Reading the interface between a minibinder and a CoA-binding protein

The binder covers a mixed surface on a CoA-binding domain-containing protein from Clostridia. The site includes a helical face with leucine and valine side chains, neighboring loops bearing proline, glycine and cysteine, and a polar region rich in lysine.

Target sequence: MKAYDFLDYKNWAVAGSVLSEDKYAYKIFNRLKEKGYNVVGIKPGVEEKDVFNNIRDIPYNIEVLDLCINPIKGLDIVKEASKLGINKILIQPGAESNEIINFCRENNINAIEGCALVELSKLV

The binder has 63 residues, with two helices joined by a loop.

Starting sequence: NHHPLTEAEKANAINFLRGILKEMAEYGRRLENGEIPKDDDEPDPKINIERVQRAVAADAAAQ

The two are predicted to dock like this:
Amino acid sequence: MKAYDFLDYKNWAVAGSVLSEDKYAYKIFNRLKEKGYNVVGIKPGVEEKDVFNNIRDIPYNIEVLDLCINPIKGLDIVKEASKLGINKILIQPGAESNEIINFCRENNINAIEGCALVELSKLV
Amino acid sequence: NHHPLTEAEKANAINFLRGILKEMAEYGRRLENGEIPKDDDEPDPKINIERVQRAVAADAAAQ
């Protein structure tokens, strides 16, 4: 399975600074919305419309987690996603760590390092 | 396997990615000049900017 194949799934969560327009996570979050995806944000310490403090607070199933947050916080989010049965994680540049990759491998999570905006540019 | 893009769709993809490159270059400049507050949630911005730029350039060259 390649990063582009994740775009076949419509229910996404983007972890990171999704409310700050200068940030990469914000660009991914809004581009997914523009392309008709059902997308919510995960930003620790924040609760706003479509943005949740924790992935377990999201009231519907998430199929793809886009990880665009520092790896320390990212690992905590990945562990919670695993408990919810999420098995597709797209890891943005700079969000990876050996701990995240090892956890995903050990828990049968399809973790792919890739650039979401590049893959989204290939959609009509 | 997805259907190939038309020429118009390729042009739209290139224009979008060029916009991303401009935004990343400007963000990098502002970061170096101390114009952007620290954001502890952000992945390493130096790694992020550099690898996004590389990914965009590689994709544009394949168009």

All structures and outcomes here come from computation, and none is measured by experiment. Each mutant is made from, and compared with, the best design so far, called the incumbent. Replacements are always in the binder.

Problem 1. F16E+A55F changes both helices. F16 rests against target R31, L117 and S121, while A55 grazes target C115 and V118. Does the pair compromise predicted binding relative to the starting design?

Solution. Yes, severely. No reliable bound arrangement emerges. Lost aromatic packing at 16 or crowding at 55 could be responsible, but this mutant cannot separate them.

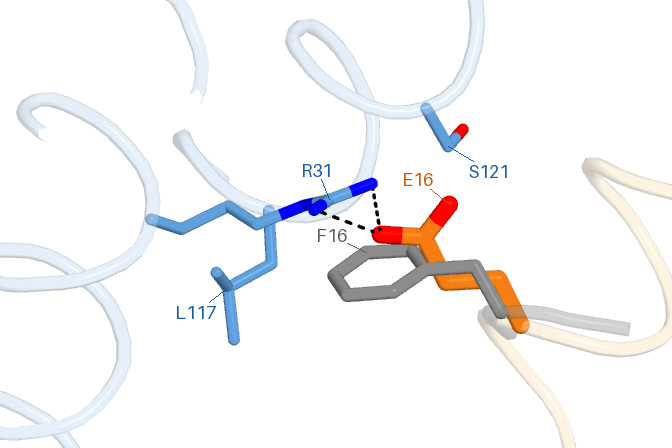
F16E is shown with target R31, L117 and S121, with the old side chain gray, the new one orange and target residues blue. Dashes in these pictures mark polar contacts in a single prediction; only those that persist from model to model count as bonds in the text.

Problem 2. V52S replaces a second-helix valine that contacts target Y24, P93 and C115. How does it stack up against the incumbent on predicted binding?

Solution. Far behind it, with no dependable placement on the target. Serine is smaller and polar, so it probably leaves this largely nonpolar patch poorly covered.

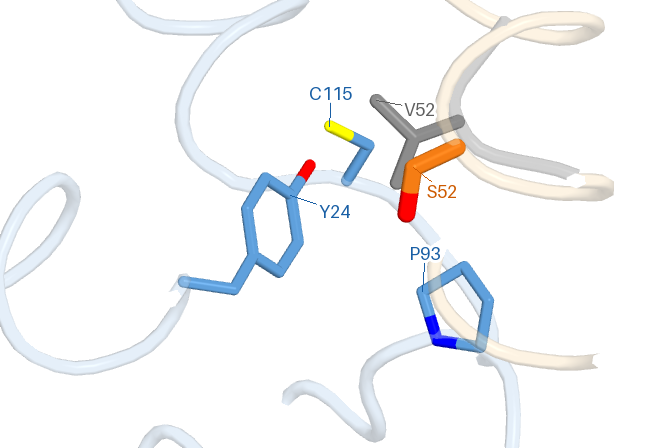
V52S is shown with target Y24, P93 and C115.

Problem 3. L5G removes a side chain in the binder's opening loop that leans on target K122. Is the prediction a better binder, a worse one or an equivalent?

Solution. A much worse binder, whose position on the target is uncertain. Glycine may both forfeit contact with the lysine's hydrocarbon stem and loosen the loop.

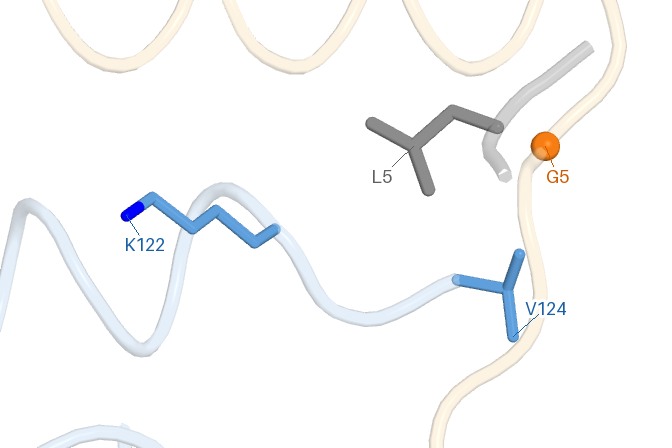
L5G is overlaid on the incumbent's pose beside target K122 and V124.

Problem 4. R51Y replaces a second-helix arginine that touches target P93 and forms a salt bridge with target E96. Does it compromise predicted binding?

Solution. No, it is an improvement, and becomes the incumbent. Y51 keeps target P93 and adds target G114, C115 and V118. Contacts shift elsewhere too: binder I47 reaches target P93, while binder N48 loses its hydrogen bond there. Broad coverage by the ring likely outweighs the lost salt bridge.

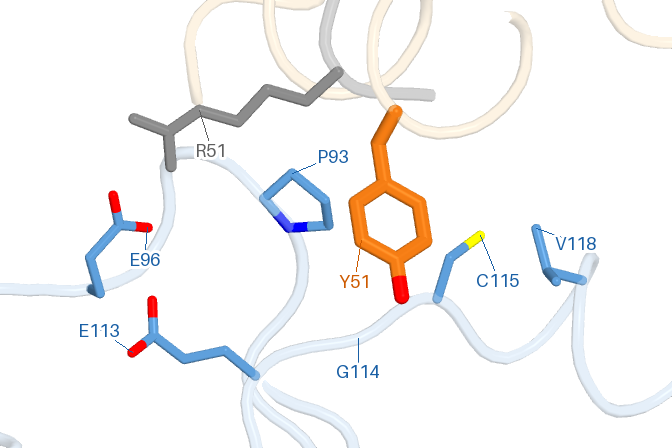
R51Y is shown with target P93, E96, G114, C115 and V118.

Problem 5. D59I alters an aspartate late in the second helix that has no stable target contact in the incumbent. How does it compare on predicted binding?

Solution. It comes out ahead and is carried forward. I59 lies against target K122, suggesting that the lysine's carbon chain offers a useful surface for a nonpolar partner.

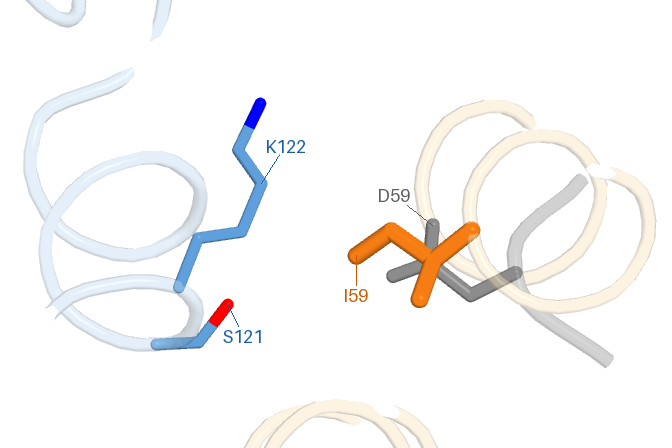
D59I is shown with target S121 and K122.

Problem 6. L17Y changes a first-helix leucine seated against target V118 and S121. Evaluate it: is the expected binding better, worse or equivalent?

Solution. Far worse, and no convincing complex results. The space against the target helix probably fits leucine but cannot take a longer, rigid ring with a polar tip.

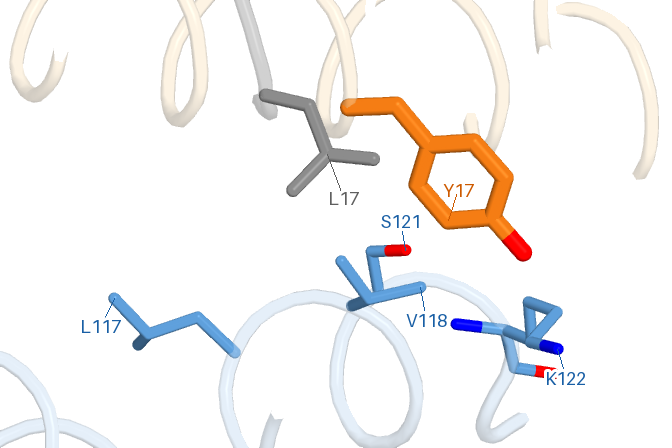
L17Y is overlaid on the incumbent's pose beside target L117, V118, S121 and K122.

Problem 7. F16I exchanges the ring lying across target R31, L117 and S121 for a branched side chain. Does it compromise predicted binding?

Solution. Yes, greatly. I16 only brushes target S121. Binder I59 also loses target K122, and binder D39 loses its salt bridge to target K23. Although nonpolar, isoleucine seems too short to span this site.

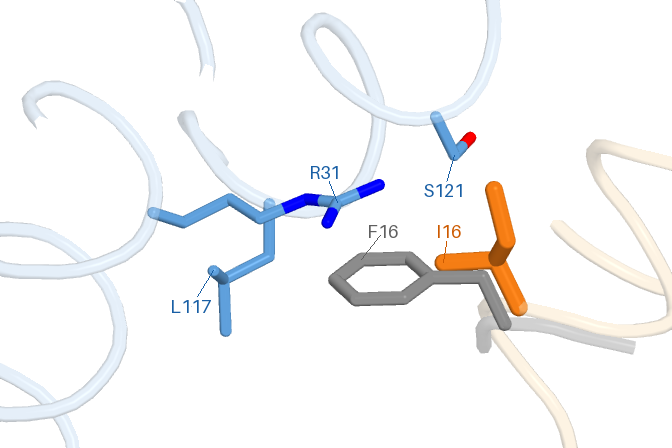
F16I is shown with target R31, L117 and S121.

Problem 8. F16E, now alone, puts an acid in place of the same ring against target R31, L117 and S121. How does it stack up on predicted binding?

Solution. Roughly level, so F16 stays. E16 forms a salt bridge with target R31 and still touches target S121, though binder E9 loses target V124. Charge pairing plausibly offsets the lost packing. This casts suspicion on A55F in the first mutant, although that was made in a different background.

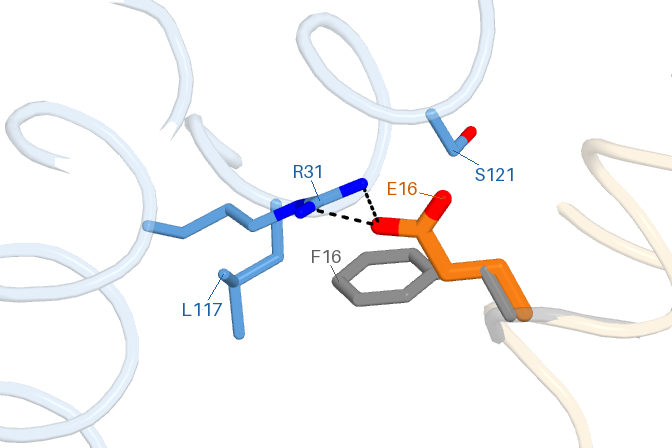
F16E is shown with target R31, L117 and S121.

Problem 9. D39L replaces a connecting-loop aspartate that hydrogen-bonds to target S17 and pairs with the charge of target K23. Is the predicted binder better, worse or equivalent?

Solution. Worse. L39 finds no lasting partner, and new contacts from binder H2 to target D5 and binder Y27 to target K23 do not compensate. This polar spot appears to need interactions that leucine cannot supply.

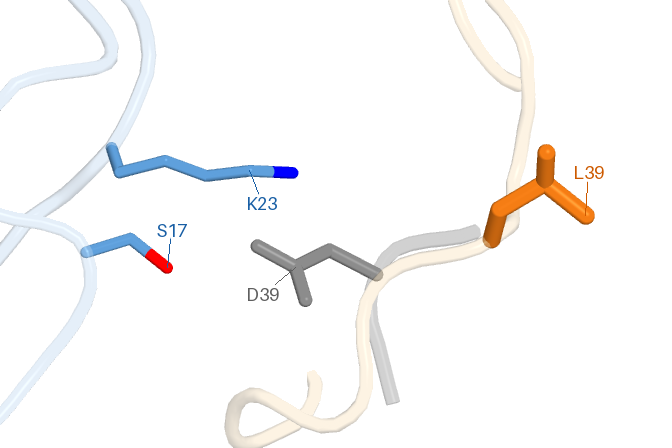
D39L is shown with target S17 and K23.

Problem 10. F16P puts proline in the first helix, where phenylalanine meets target R31, L117 and S121. Does it compromise predicted binding?

Solution. Yes, badly, and the binder can no longer be placed with confidence. Proline lacks the backbone hydrogen-bond donor that a helix uses, so it probably distorts the helix while offering neither a broad ring nor a charge.

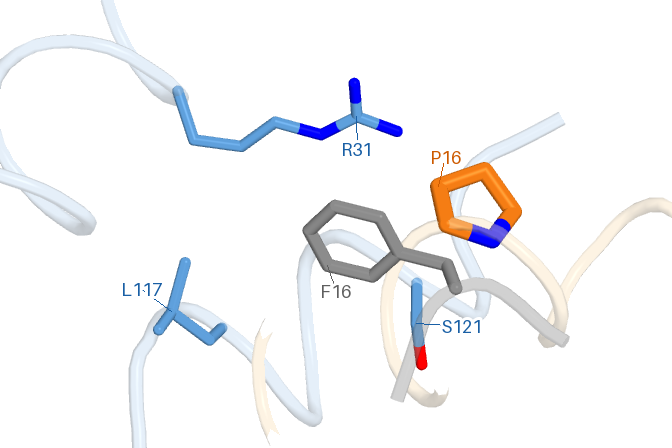
F16P is overlaid on the incumbent's pose beside target R31, L117 and S121.

Problem 11. E42A trims a loop glutamate that contacts target K23 and hydrogen-bonds to the backbone of target Y24. Where does it stand against the incumbent on predicted binding?

Solution. About level, and it is not kept. A42 only skims target S17 and K23. The glutamate's contacts apparently add little, perhaps because water satisfies these groups equally well.

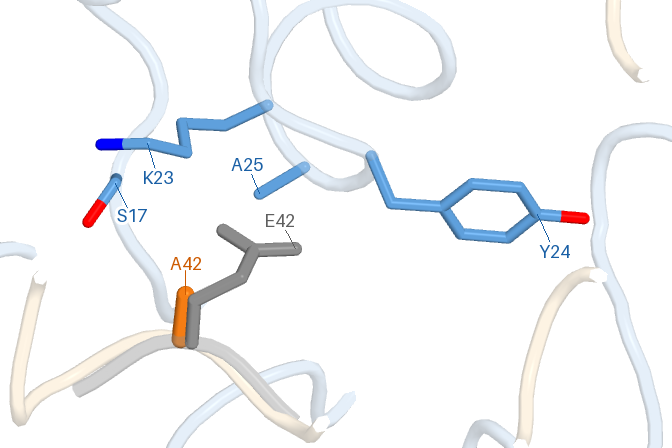
E42A is shown with target S17, K23, Y24 and A25.

Problem 12. R30K replaces a first-helix arginine that forms a salt bridge with target D22. Should binding be expected to be better, worse or equivalent?

Solution. Equivalent, so R30 remains. K30 hardly reaches target D22, which suggests that this salt bridge contributes little.

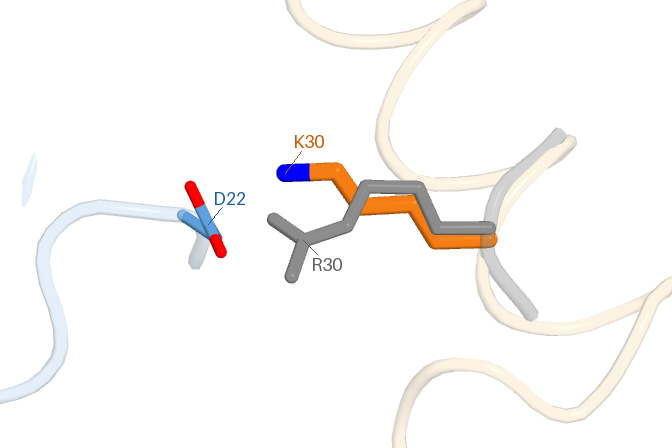
R30K is shown with target D22.

Problem 13. I49F+A55E changes two second-helix positions. I49 has no consistent target contact, and A55 sits against target V118. Does the pair compromise predicted binding?

Solution. No, it improves it, and both replacements enter the incumbent. F49 makes a hydrogen bond through its backbone to target Y24, which binder P45 now also touches. E55 keeps target V118 and adds a salt bridge to target K122. Either replacement could be helping, and the backbone bond does not explain what the new ring contributes.

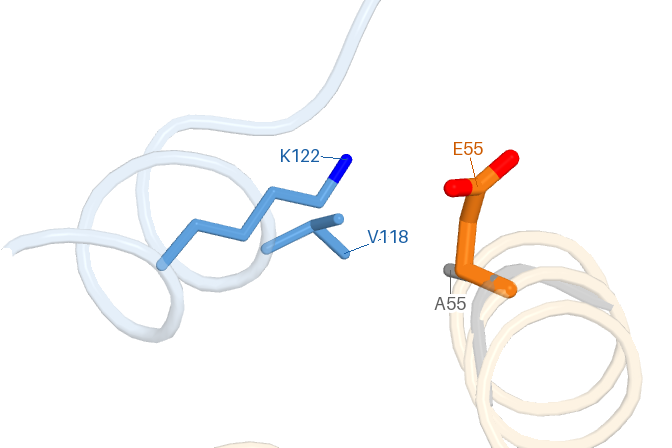
A55E is shown with target V118 and K122.

Problem 14. E55R reverses the charge of the glutamate that touches target V118 and pairs with target K122. How does it stack up on predicted binding?

Solution. Roughly level, and E55 stays. R55 still rests on target V118, despite bringing a positive charge near target K122. The salt bridge therefore looks dispensable and is unlikely to explain the previous gain by itself.

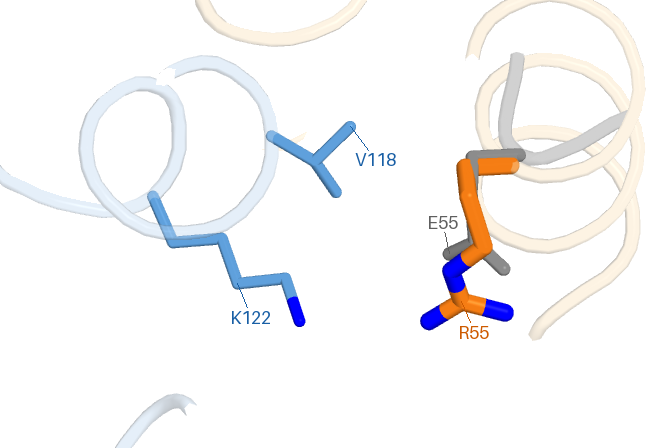
E55R is shown with target V118 and K122.

Problem 15. D41H replaces a loop aspartate that forms salt bridges with target K43 and K73 and a backbone-to-backbone hydrogen bond with target N70. Evaluate its predicted binding: better, worse or equivalent?

Solution. Equivalent, and the incumbent is unchanged. H41 gives up the salt bridges but keeps the bond to target N70 and contact with target K73. Backbone placement may matter more here than charge.

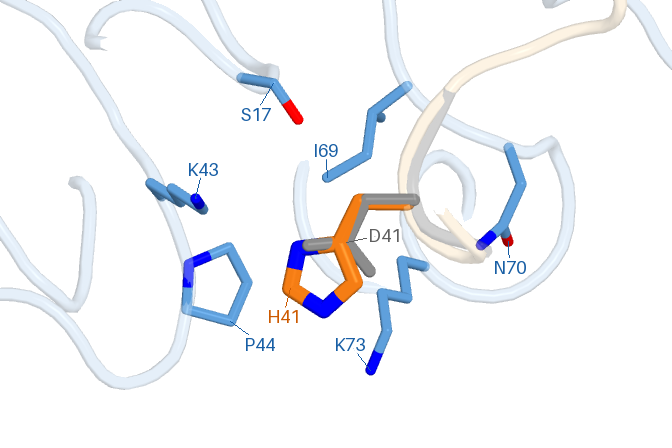
D41H is shown with target K43, I69, N70 and K73.

Problem 16. R18M+N48Q alters one position in each helix. R18 has no regular target partner, while N48 touches target Y24 and P93 and hydrogen-bonds to target Q92. Does the pair compromise predicted binding?

Solution. No, it matches the incumbent, and neither replacement is kept. M18 also lacks a partner, and Q48 retains the packing without the hydrogen bond. Target Y24 trades binder P45 for binder V52, and binder Y51 loses target V118. The bond to target Q92 seems optional, though opposing effects could be cancelling.

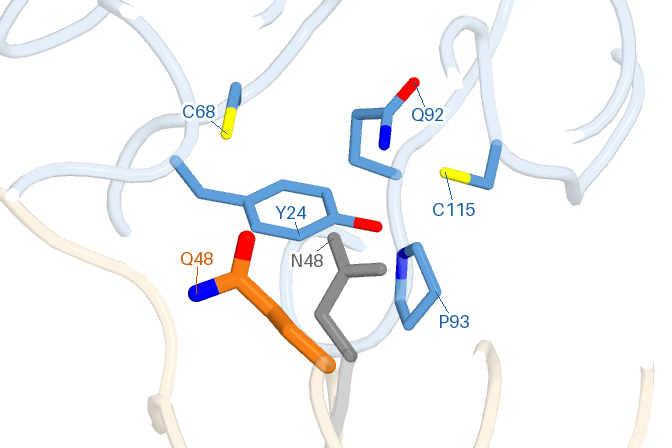
N48Q is shown with target Y24, Q92 and P93.

Problem 17. Y27N shrinks a first-helix tyrosine lying against target D22 and K23. How does it fare against the incumbent on predicted binding?

Solution. It falls behind. N27 touches target D22 and hydrogen-bonds to its backbone, but leaves target K23. Among other shifts, that lysine's salt bridge moves from binder D39 to binder E42, and binder M24 and P45 lose target K27 and Y24, respectively. The ring likely provides coverage and support that a small polar side chain cannot.

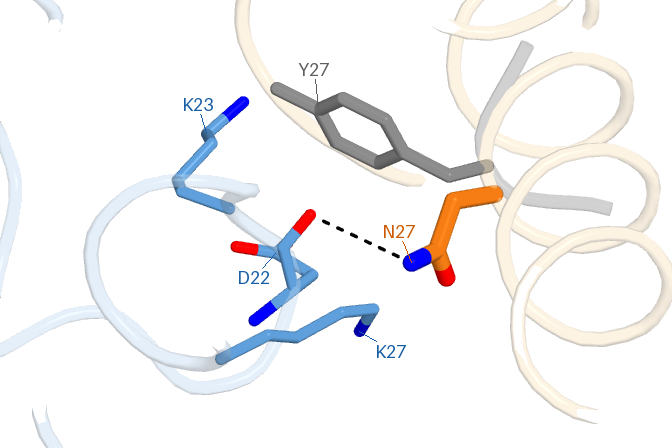
Y27N is shown with target D22, K23 and K27.

The best design overall is the mutant from Problem 13, which carries I49F+R51Y+A55E+D59I relative to the start. It is predicted to bind far better than the starting design, with a confidently modelled interface.

Final sequence: NHHPLTEAEKANAINFLRGILKEMAEYGRRLENGEIPKDDDEPDPKINFEYVQREVAAIAAAQ

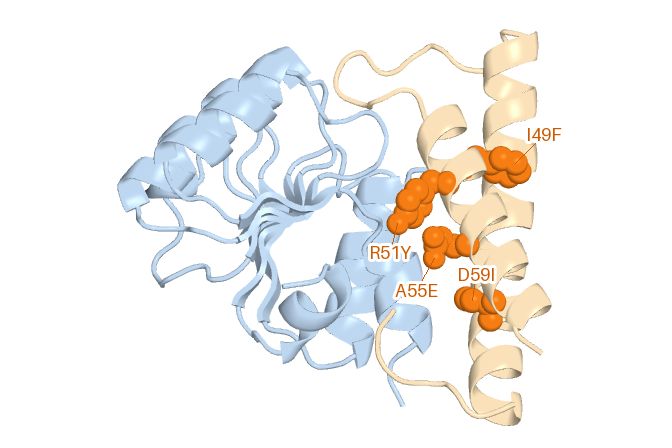
The whole final complex shows the target in pale blue and the binder in pale orange, with side chains that differ from the start as orange spheres.

Against this target, the predictions favor well-fitted, largely nonpolar coverage. On the binder's second helix, that means an aromatic ring at 51 over target P93, G114, C115 and V118, valine at 52, and a nonpolar side chain at 59 against target K122. F49 and E55 are favored as a pair, although arginine serves about as well at 55. Earlier in the binder, the predictions favor leucines at 5 and 17, a ring at 27, and a side chain at 16 that reaches target R31, either phenylalanine or glutamate.

In the connecting loop, the predictions favor aspartate at 39, facing target S17 and K23, while binder positions 30, 41, 42 and 48 tolerate the replacements tried. They argue against glycine at 5, isoleucine or proline at 16, tyrosine at 17, leucine at 39, and small polar side chains at 27 or 52, and they give reason for caution with a bulky ring at 55.